Substitutions in a nanobody designed against a Nocardiopsis RICIN domain-containing protein

The target is a RICIN domain-containing protein from Nocardiopsis.

Target sequence: MPPLIPDGVYLISCAGADLSIDLSGGGTRPATPLIGRGPHRGDNQKWEVRNVDGVNGVNEFRLRSVLGAVYVGIGFGRRQPLEAAVQPLPMPWSIEPAGPDLFRIRNPFADQSLSLAGDTEGSRLNLPPWEDGALQKWVFEPA

Starting nanobody, numbered sequentially along the chain: EVQLVESGGGLVQAGGSLRLSCVASGITVESNFLAWYRQPPGNERDWVATILGSYKETADSVKGRFTVSRDNAKNTLYLQMNSLEPEDTATYYCWDLSDFIWGQGTLVTVSS

Here is the predicted structure of the unmutated complex.
């Protein structure tokens, strides 16, 4: 079966706020925070989504910044819910339907779903449990 | 209780090899998302290699020299380090990305 999301470059926007996944400040250092920011379609909002061969079968993907060899991942802090950040580790994420043209992005091995911590410009992305919330649902728009 | 115990570090001359081990309890190395990180003296932690099922990846700085593997029967993660360079000197940590747990680390010192 073809993957649920074709390999490509996407703007990834929150269903519950007019905010897109943004690499804060355009920096590619490990653990640079991911934030929600109003869509401007700059390179720090563009993510190469690629299906990962050999992982546990279903729709699992790496999300690479177009700015460099860093991927959507988990920061170094231990406070729950964990914060999302870019990392050189190419972490696979499960991308699953969450409504019409809406998707959940989750850690394949824990109840951790990529979410906005709030609905305002600059809100951090974090990894709380799935609650079917609008701030945990994402639209993939080809960029 | 989840525990990760690293071993196999030591002093080695440049060009040499070491094999690091990480023995896990409270989790299974077969099903968990695991990684090796290292922390050079006075520097930030740096990703080295990762394994999940049959998926493996290594950082560019060690690609071709380091290999990650596991033995499910022994519940152990390995890092084979070949062609060691002084820049590989660091404390090496086994990290369970599923439970966000680190081991205590094992020191590798590479002398010129």
């Amino acid at each position: 079966m073809p993957p649920l999301i074709p390999d490509g470059v996407y703007l990834i926007s929150c269903a519950g706020a007019d905010l897109s996944i943004d690499l804060s400040g355009g920096g590619t250092r490990p653990a640079t925070p991911l934030i929600g920011r109003g869509p401007h379609r700059g390179d720090n909002q563009k993510w190469e989504v690629r299906n990962v061969d050999g992982v546990n079968g279903v729709n699992e993907f790496r999300l690479r910044s177009v700015l460099g060899a860093v991927y959507v991942g988990i920061g170094f802090g231990r406070r729950q819910p964990l914060e999302a950040a870019v990392q050189p580790l190419p972490m696979p994420w499960s991308i699953e339907p969450a409504g019409p043209d809406l998707f959940r992005i989750r850690n394949p091995f824990a109840d951790q779903s990529l979410s906005l911590a709030g609905d305002t410009e600059g809100s951090r992305l974090n990894l709380p449990p799935w609650e079917d919330g609008a701030l945990q649902k994402w639209v993939f728009e080809p960029a | 209780e989840v525990q990760l115990v690293e071993s196999g570090g030591g002093l080695v001359q440049a060009g040499g090899s070491l094999r690091l081990s990480c023995v896990a309890s409270g989790i299974t190395v077969e099903s968990n998302f695991l990684a090796w990180y290292r922390q050079p003296p006075g520097n930030e932690r740096d990703w080295v290699a990762t394994i999940l099922g049959s998926y493996k990846e290594t950082a560019d700085s060690v690609k071709g020299r380091f290999t990650v593997s596991r033995d499910n029967a022994k519940n152990t993660l390995y890092l084979q380090m070949n062609s060691l360079e002084p820049e590989d000197t660091a404390t090496y940590y086994c990290w369970d990305l599923s439970d966000f747990i680190w081991g205590q680390g094992t020191l590798v010192t590479v002398s010129s």

All structures and binding effects are computed rather than measured.

The first step, p.Phe100Met, replaces a CDR3 ring lying against target Ile74, Phe76, Gly77, Arg78 and Leu82. Per the model, binding moves upward, and the variant becomes the current lead. Methionine keeps only Ile74 and Leu82, and binder Arg45 leaves target Phe76, so the contacts do not explain the gain.

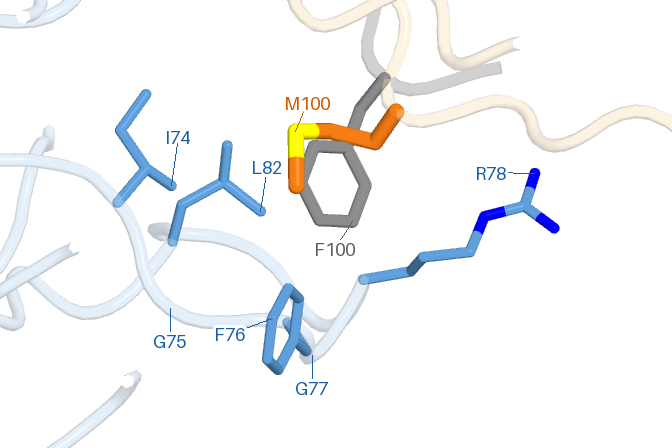
p.Phe100Met near target Ile74, Phe76 and Leu82, with the old side chain gray, the new one orange and target residues blue. In every panel, a dashed line is a polar contact in that particular model; the description keeps to bonds found in a majority of the models.

In CDR1, p.Phe33Leu replaces a ring contacting target Leu89, Met91 and Pro92. Our model suggests that this hinders recognition. Leucine trades all three for target Phe109, perhaps because its shorter, branched side chain cannot reach across the hydrophobic patch.

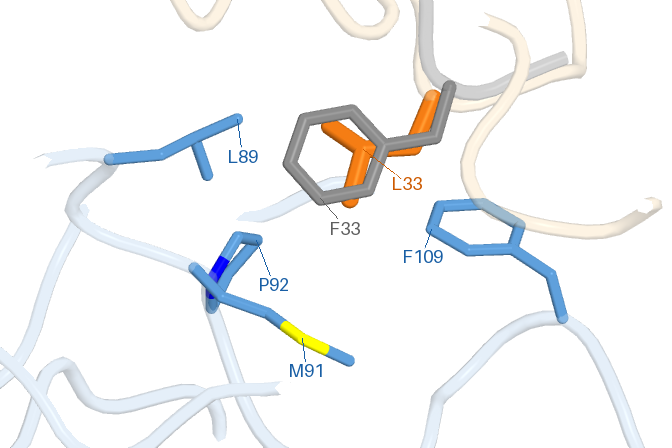
p.Phe33Leu with target Leu89, Met91, Pro92 and Phe109.

The substitution p.Gly53Arg alters a CDR2 position with no stable target contact. If it is made, binding is likely to be much better, and it is carried forward. Arginine rests against target Val55 and hydrogen-bonds to Asn56, while binder Ser54 and Tyr55 form backbone hydrogen bonds with target Gly54. The benefit probably comes from the whole loop engaging.

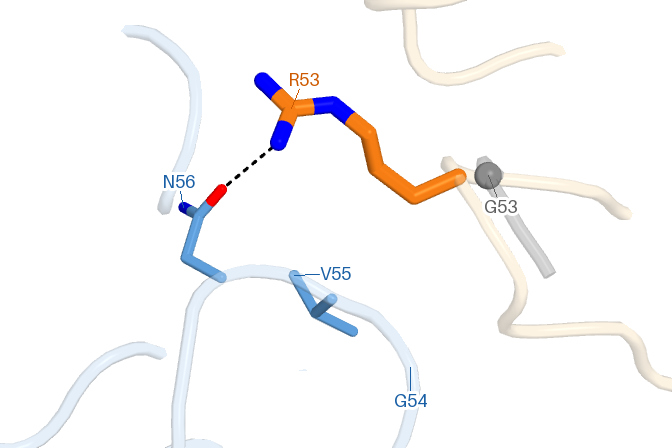
p.Gly53Arg with target Gly54, Val55 and Asn56.

Next comes p.Phe33Lys + p.Tyr55Phe + p.Glu57Tyr. Phe33 covers the hydrophobic patch, CDR2 Tyr55 hydrogen-bonds to the target backbone at Gly54 and Pro90, and CDR2 Glu57 forms a salt bridge with target Arg62. In short, binding is likely much worse. No reliable complex emerges; a charge on the patch and the loss of polar anchors may both contribute.

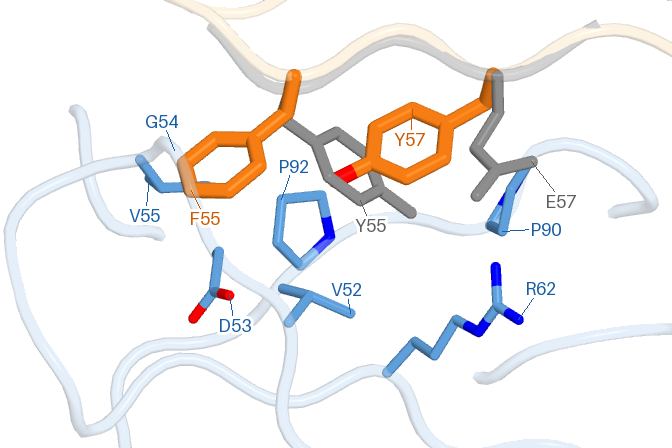
p.Tyr55Phe + p.Glu57Tyr laid onto the earlier pose, near target Gly54, Arg62 and Pro90.

With p.Phe33Met, the ring now touching target Leu89, Met91, Pro92 and Phe109 is replaced. Per the model, binding moves neither up nor down, and the current lead stays. Methionine retains only Met91, the contact leucine lacks, suggesting that a flexible hydrophobic chain can stand in for the ring.

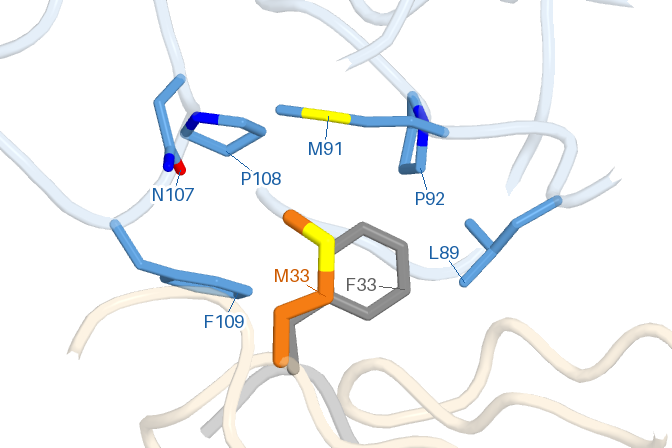
p.Phe33Met with target Leu89, Met91, Pro92 and Phe109.

The CDR2 step p.Thr50Phe + p.Leu52Asn + p.Arg53Lys changes residues that touch, respectively, target Leu89, Val55 and Phe109, and Val55 and Asn56. Our model suggests that it greatly hinders recognition. Phe50 adds target Pro90, but Asn52 keeps only Phe109, Lys53 finds no lasting partner, and the backbone bonds to target Gly54 vanish. The loop's disengagement plausibly accounts for the drop, though no single substitution can be blamed.

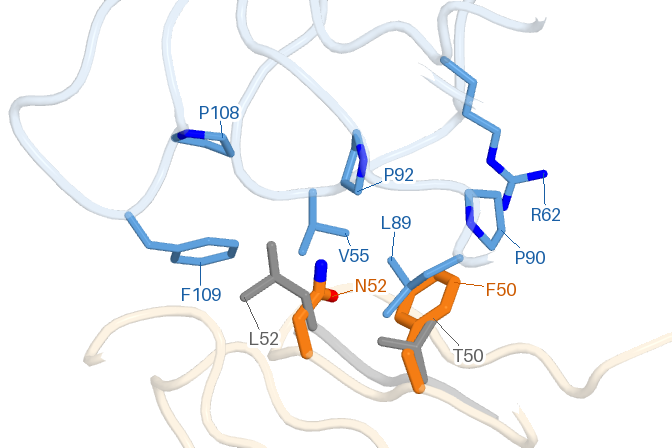
p.Thr50Phe + p.Leu52Asn near target Val55, Leu89, Pro90 and Phe109.

On its own, p.Tyr55Phe removes the hydroxyl from a residue contacting target Val52, Val55 and Pro92 and hydrogen-bonding to Gly54 and Pro90. Binding is then likely to be poorer. The nonpolar contacts survive but both bonds disappear, suggesting that the hydroxyl, by reaching the Pro90 backbone, helps position the loop.

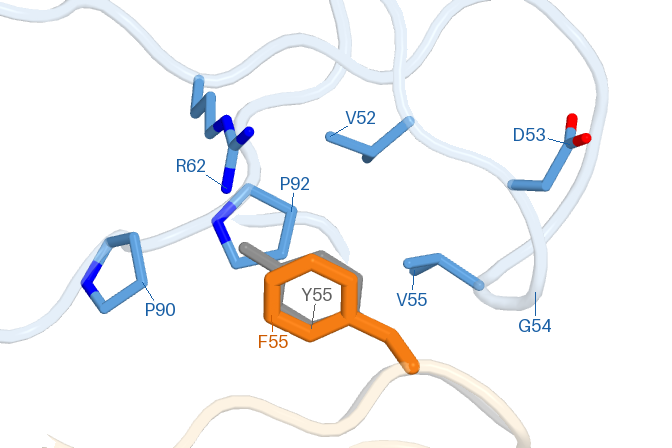
p.Tyr55Phe with target Val52, Gly54, Val55, Pro90 and Pro92.

The substitution p.Ser31Thr affects a CDR1 residue without a consistent target partner. The short version is likely no change, and it is not retained. Threonine grazes target Phe109, while binder Arg53 loses its bond to target Asn56, which may therefore be dispensable.

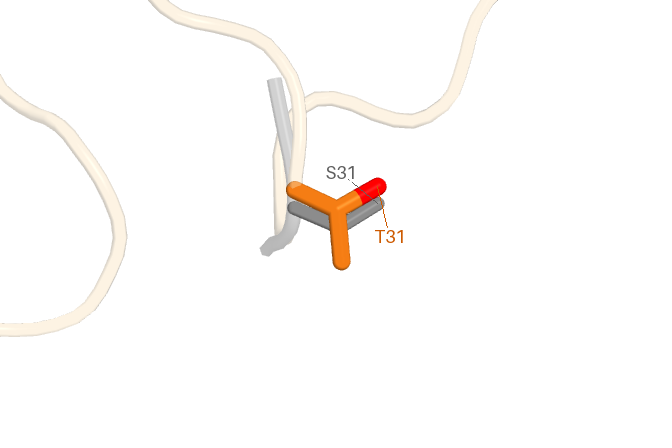
p.Ser31Thr, with no target residue close enough to draw.

In p.Phe33Asn + p.Tyr55Arg + p.Leu97Ile, the two aromatic residues change along with CDR3 Leu97, which rests on target Leu89. Per the model, binding moves sharply downward. Ile97 keeps Leu89, but Asn33 touches only target Phe109, and Arg55 lacks the tyrosine's backbone bonds and approaches the like-charged target Arg62. These changes apparently outweigh new salt bridges from Arg55 to target Asp53 and from binder Arg53 to target Glu60.

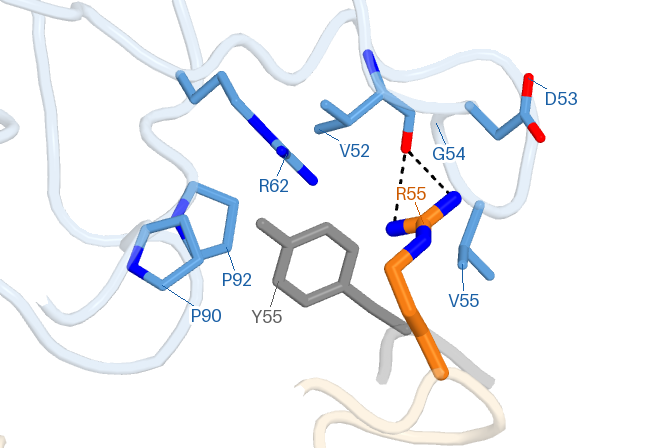
p.Tyr55Arg near target Val52, Asp53 and Arg62.

The step p.Asp99Asn neutralizes a CDR3 residue that makes no persistent target contact. Our model suggests that recognition is essentially unaffected, so the current lead is unchanged. Asn99 also stays free. Binder Ser98 gains hydrogen bonds to target Asn107 and Gln112 while binder Phe33 loses target Phe109, possibly an even trade.

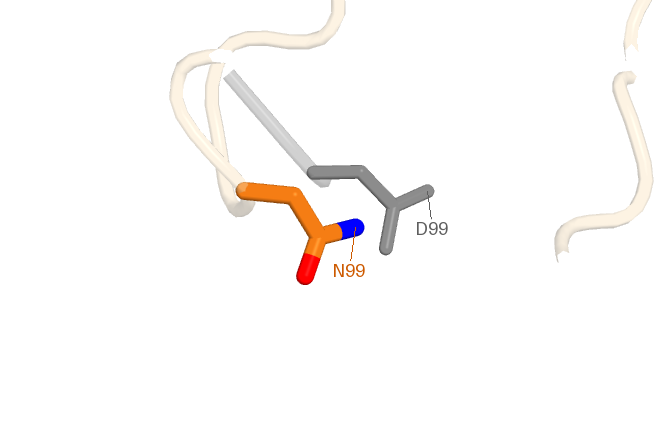
p.Asp99Asn, with no target residue within drawing range.

Next, p.Arg53Pro + p.Ser54Ile + p.Ser98Asn replaces two CDR2 residues engaging target Gly54, Val55 and Asn56, and a CDR3 serine touching target Phe109. With these substitutions, binding is likely to be far poorer. The model cannot place the nanobody reliably. Proline may distort the CDR2 backbone, but its effect is not isolated.

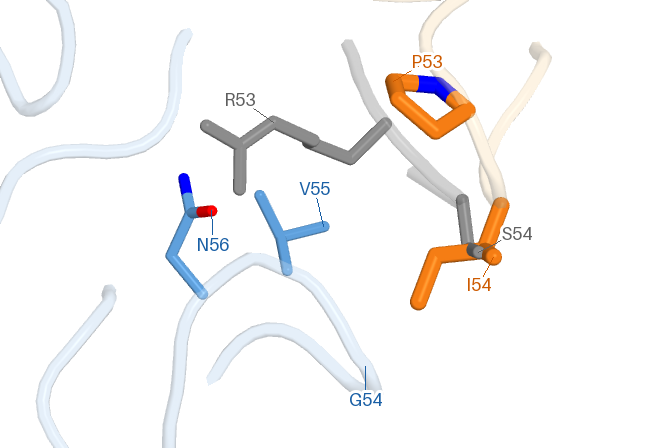
p.Arg53Pro + p.Ser54Ile near target Gly54, Val55 and Asn56.

The step p.Phe33Leu + p.Glu57Asn + p.Leu97Ser changes both Phe33 and Leu97, which share target Leu89, and the glutamate paired with target Arg62. In brief, binding is likely much worse. The nanobody docks differently, with Leu33 against target Leu102 and Lys137, Asn57 bonded to Asp101, and Ser97 brushing Asp132 and Lys137. Weakening several anchors together probably releases the original site.

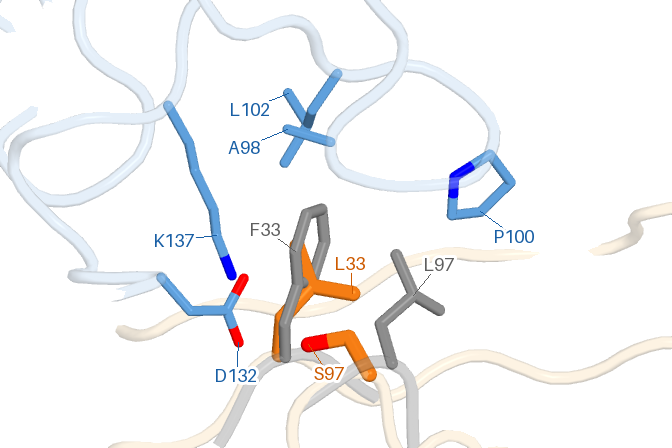
p.Phe33Leu + p.Leu97Ser, with the old binder laid onto the new pose, near target Leu102, Asp132 and Lys137.

In p.Phe33Met + p.Asp99Asn + p.Met100Gly, Phe33 starts on the hydrophobic patch, Asp99 is free, and Met100 touches target Ile74, Phe76 and Leu82. Per the model, binding moves upward, and all three enter the current lead. Met33 contacts target Met91 and Phe109, while Asn99 and Gly100 only skim the region around Arg78 and Leu82. The pose shifts: binder Tyr37 bonds to target Gln87, Arg45 regains Phe76 and Leu52 reaches Pro92, although the Arg53 and Ser54 bonds to target Asn56 and Gly54 are lost. Less bulk at position 100 may let the framework settle closer, but glycine is not tested alone and could depend on its two individually neutral partners.

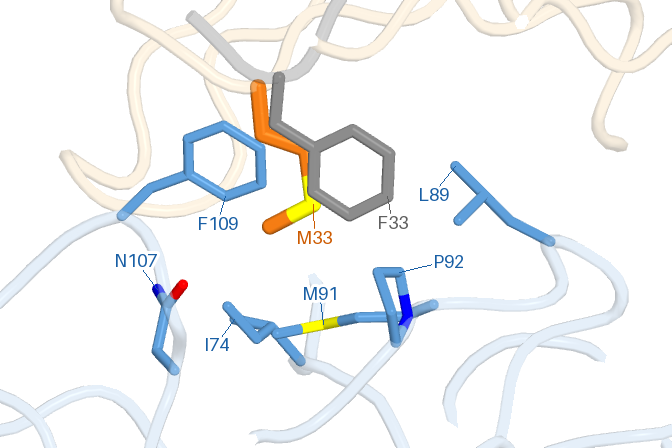
p.Phe33Met near target Leu89, Met91, Pro92 and Phe109.

The substitution p.Asn32Val alters a CDR1 residue in marginal contact with target Phe109. Our model suggests little effect on recognition, and it is not kept. Valine remains equally peripheral, which may explain the tolerance, and a new contact between binder Trp102 and target Arg78 brings no evident benefit.

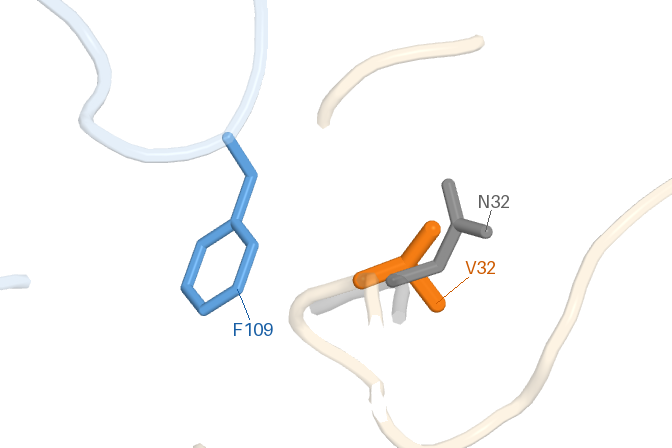
p.Asn32Val with target Phe109.

In p.Glu57Arg + p.Ser98Lys + p.Asn99Leu, Glu57 starts paired with target Arg62, Ser98 bonded to Asn107 and Gln112, and Asn99 lightly touching Arg78, Gln80 and Leu82. If these are made, binding is likely to be much poorer. Arg57 faces target Arg62, Lys98 exchanges the Asn107 bond for contact with Ala110, and Leu99 makes a backbone bond to Gln80. Charge repulsion is a plausible cause, though it is not isolated.

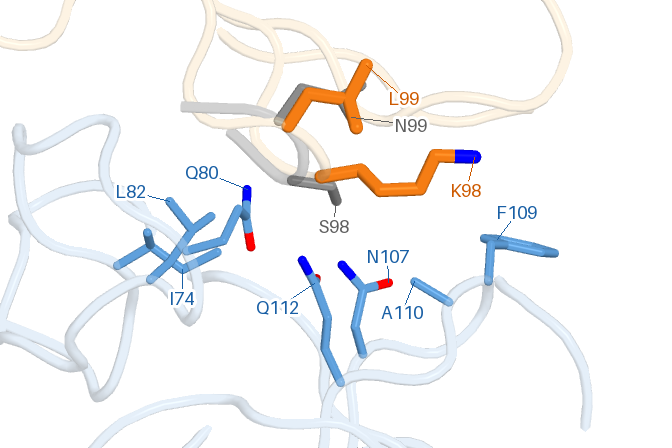
p.Ser98Lys + p.Asn99Leu near target Gln80, Asn107, Ala110 and Gln112.

The best design overall carries p.Phe33Met + p.Gly53Arg + p.Asp99Asn + p.Met100Gly. It is predicted to bind far better than the start, with a confidently modelled interface.

Final sequence: EVQLVESGGGLVQAGGSLRLSCVASGITVESNMLAWYRQPPGNERDWVATILRSYKETADSVKGRFTVSRDNAKNTLYLQMNSLEPEDTATYYCWDLSNGIWGQGTLVTVSS

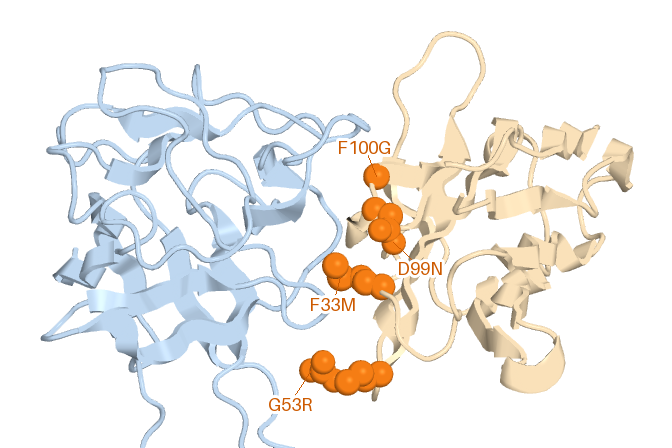
The final complex, with the target pale blue, the binder pale orange and side chains differing from the start as orange spheres.

For this target, the predictions favor hydrophobic cover over Pro88 to Pro92 and Phe109, supplied by binder Met33, Trp47, Leu52 and Leu97, with help from Thr50. Position 33 accepts phenylalanine or methionine better than leucine. Binder Tyr37, Arg45, Trp95 and Trp102 surround target Phe76, and nearby position 100 does not need a ring. Complementary charges complete the modelled interface: binder Arg53 pairs with target Glu60, Glu57 with Arg62, and Glu44 with Arg29. The predictions also favor tyrosine over phenylalanine at binder position 55, and retaining Ser98, which bonds to target Asn107 and Gln112. On the weaker evidence of combined substitutions, they argue against polar residues on the hydrophobic patch, proline at binder position 53, and positive charge beside target Arg62.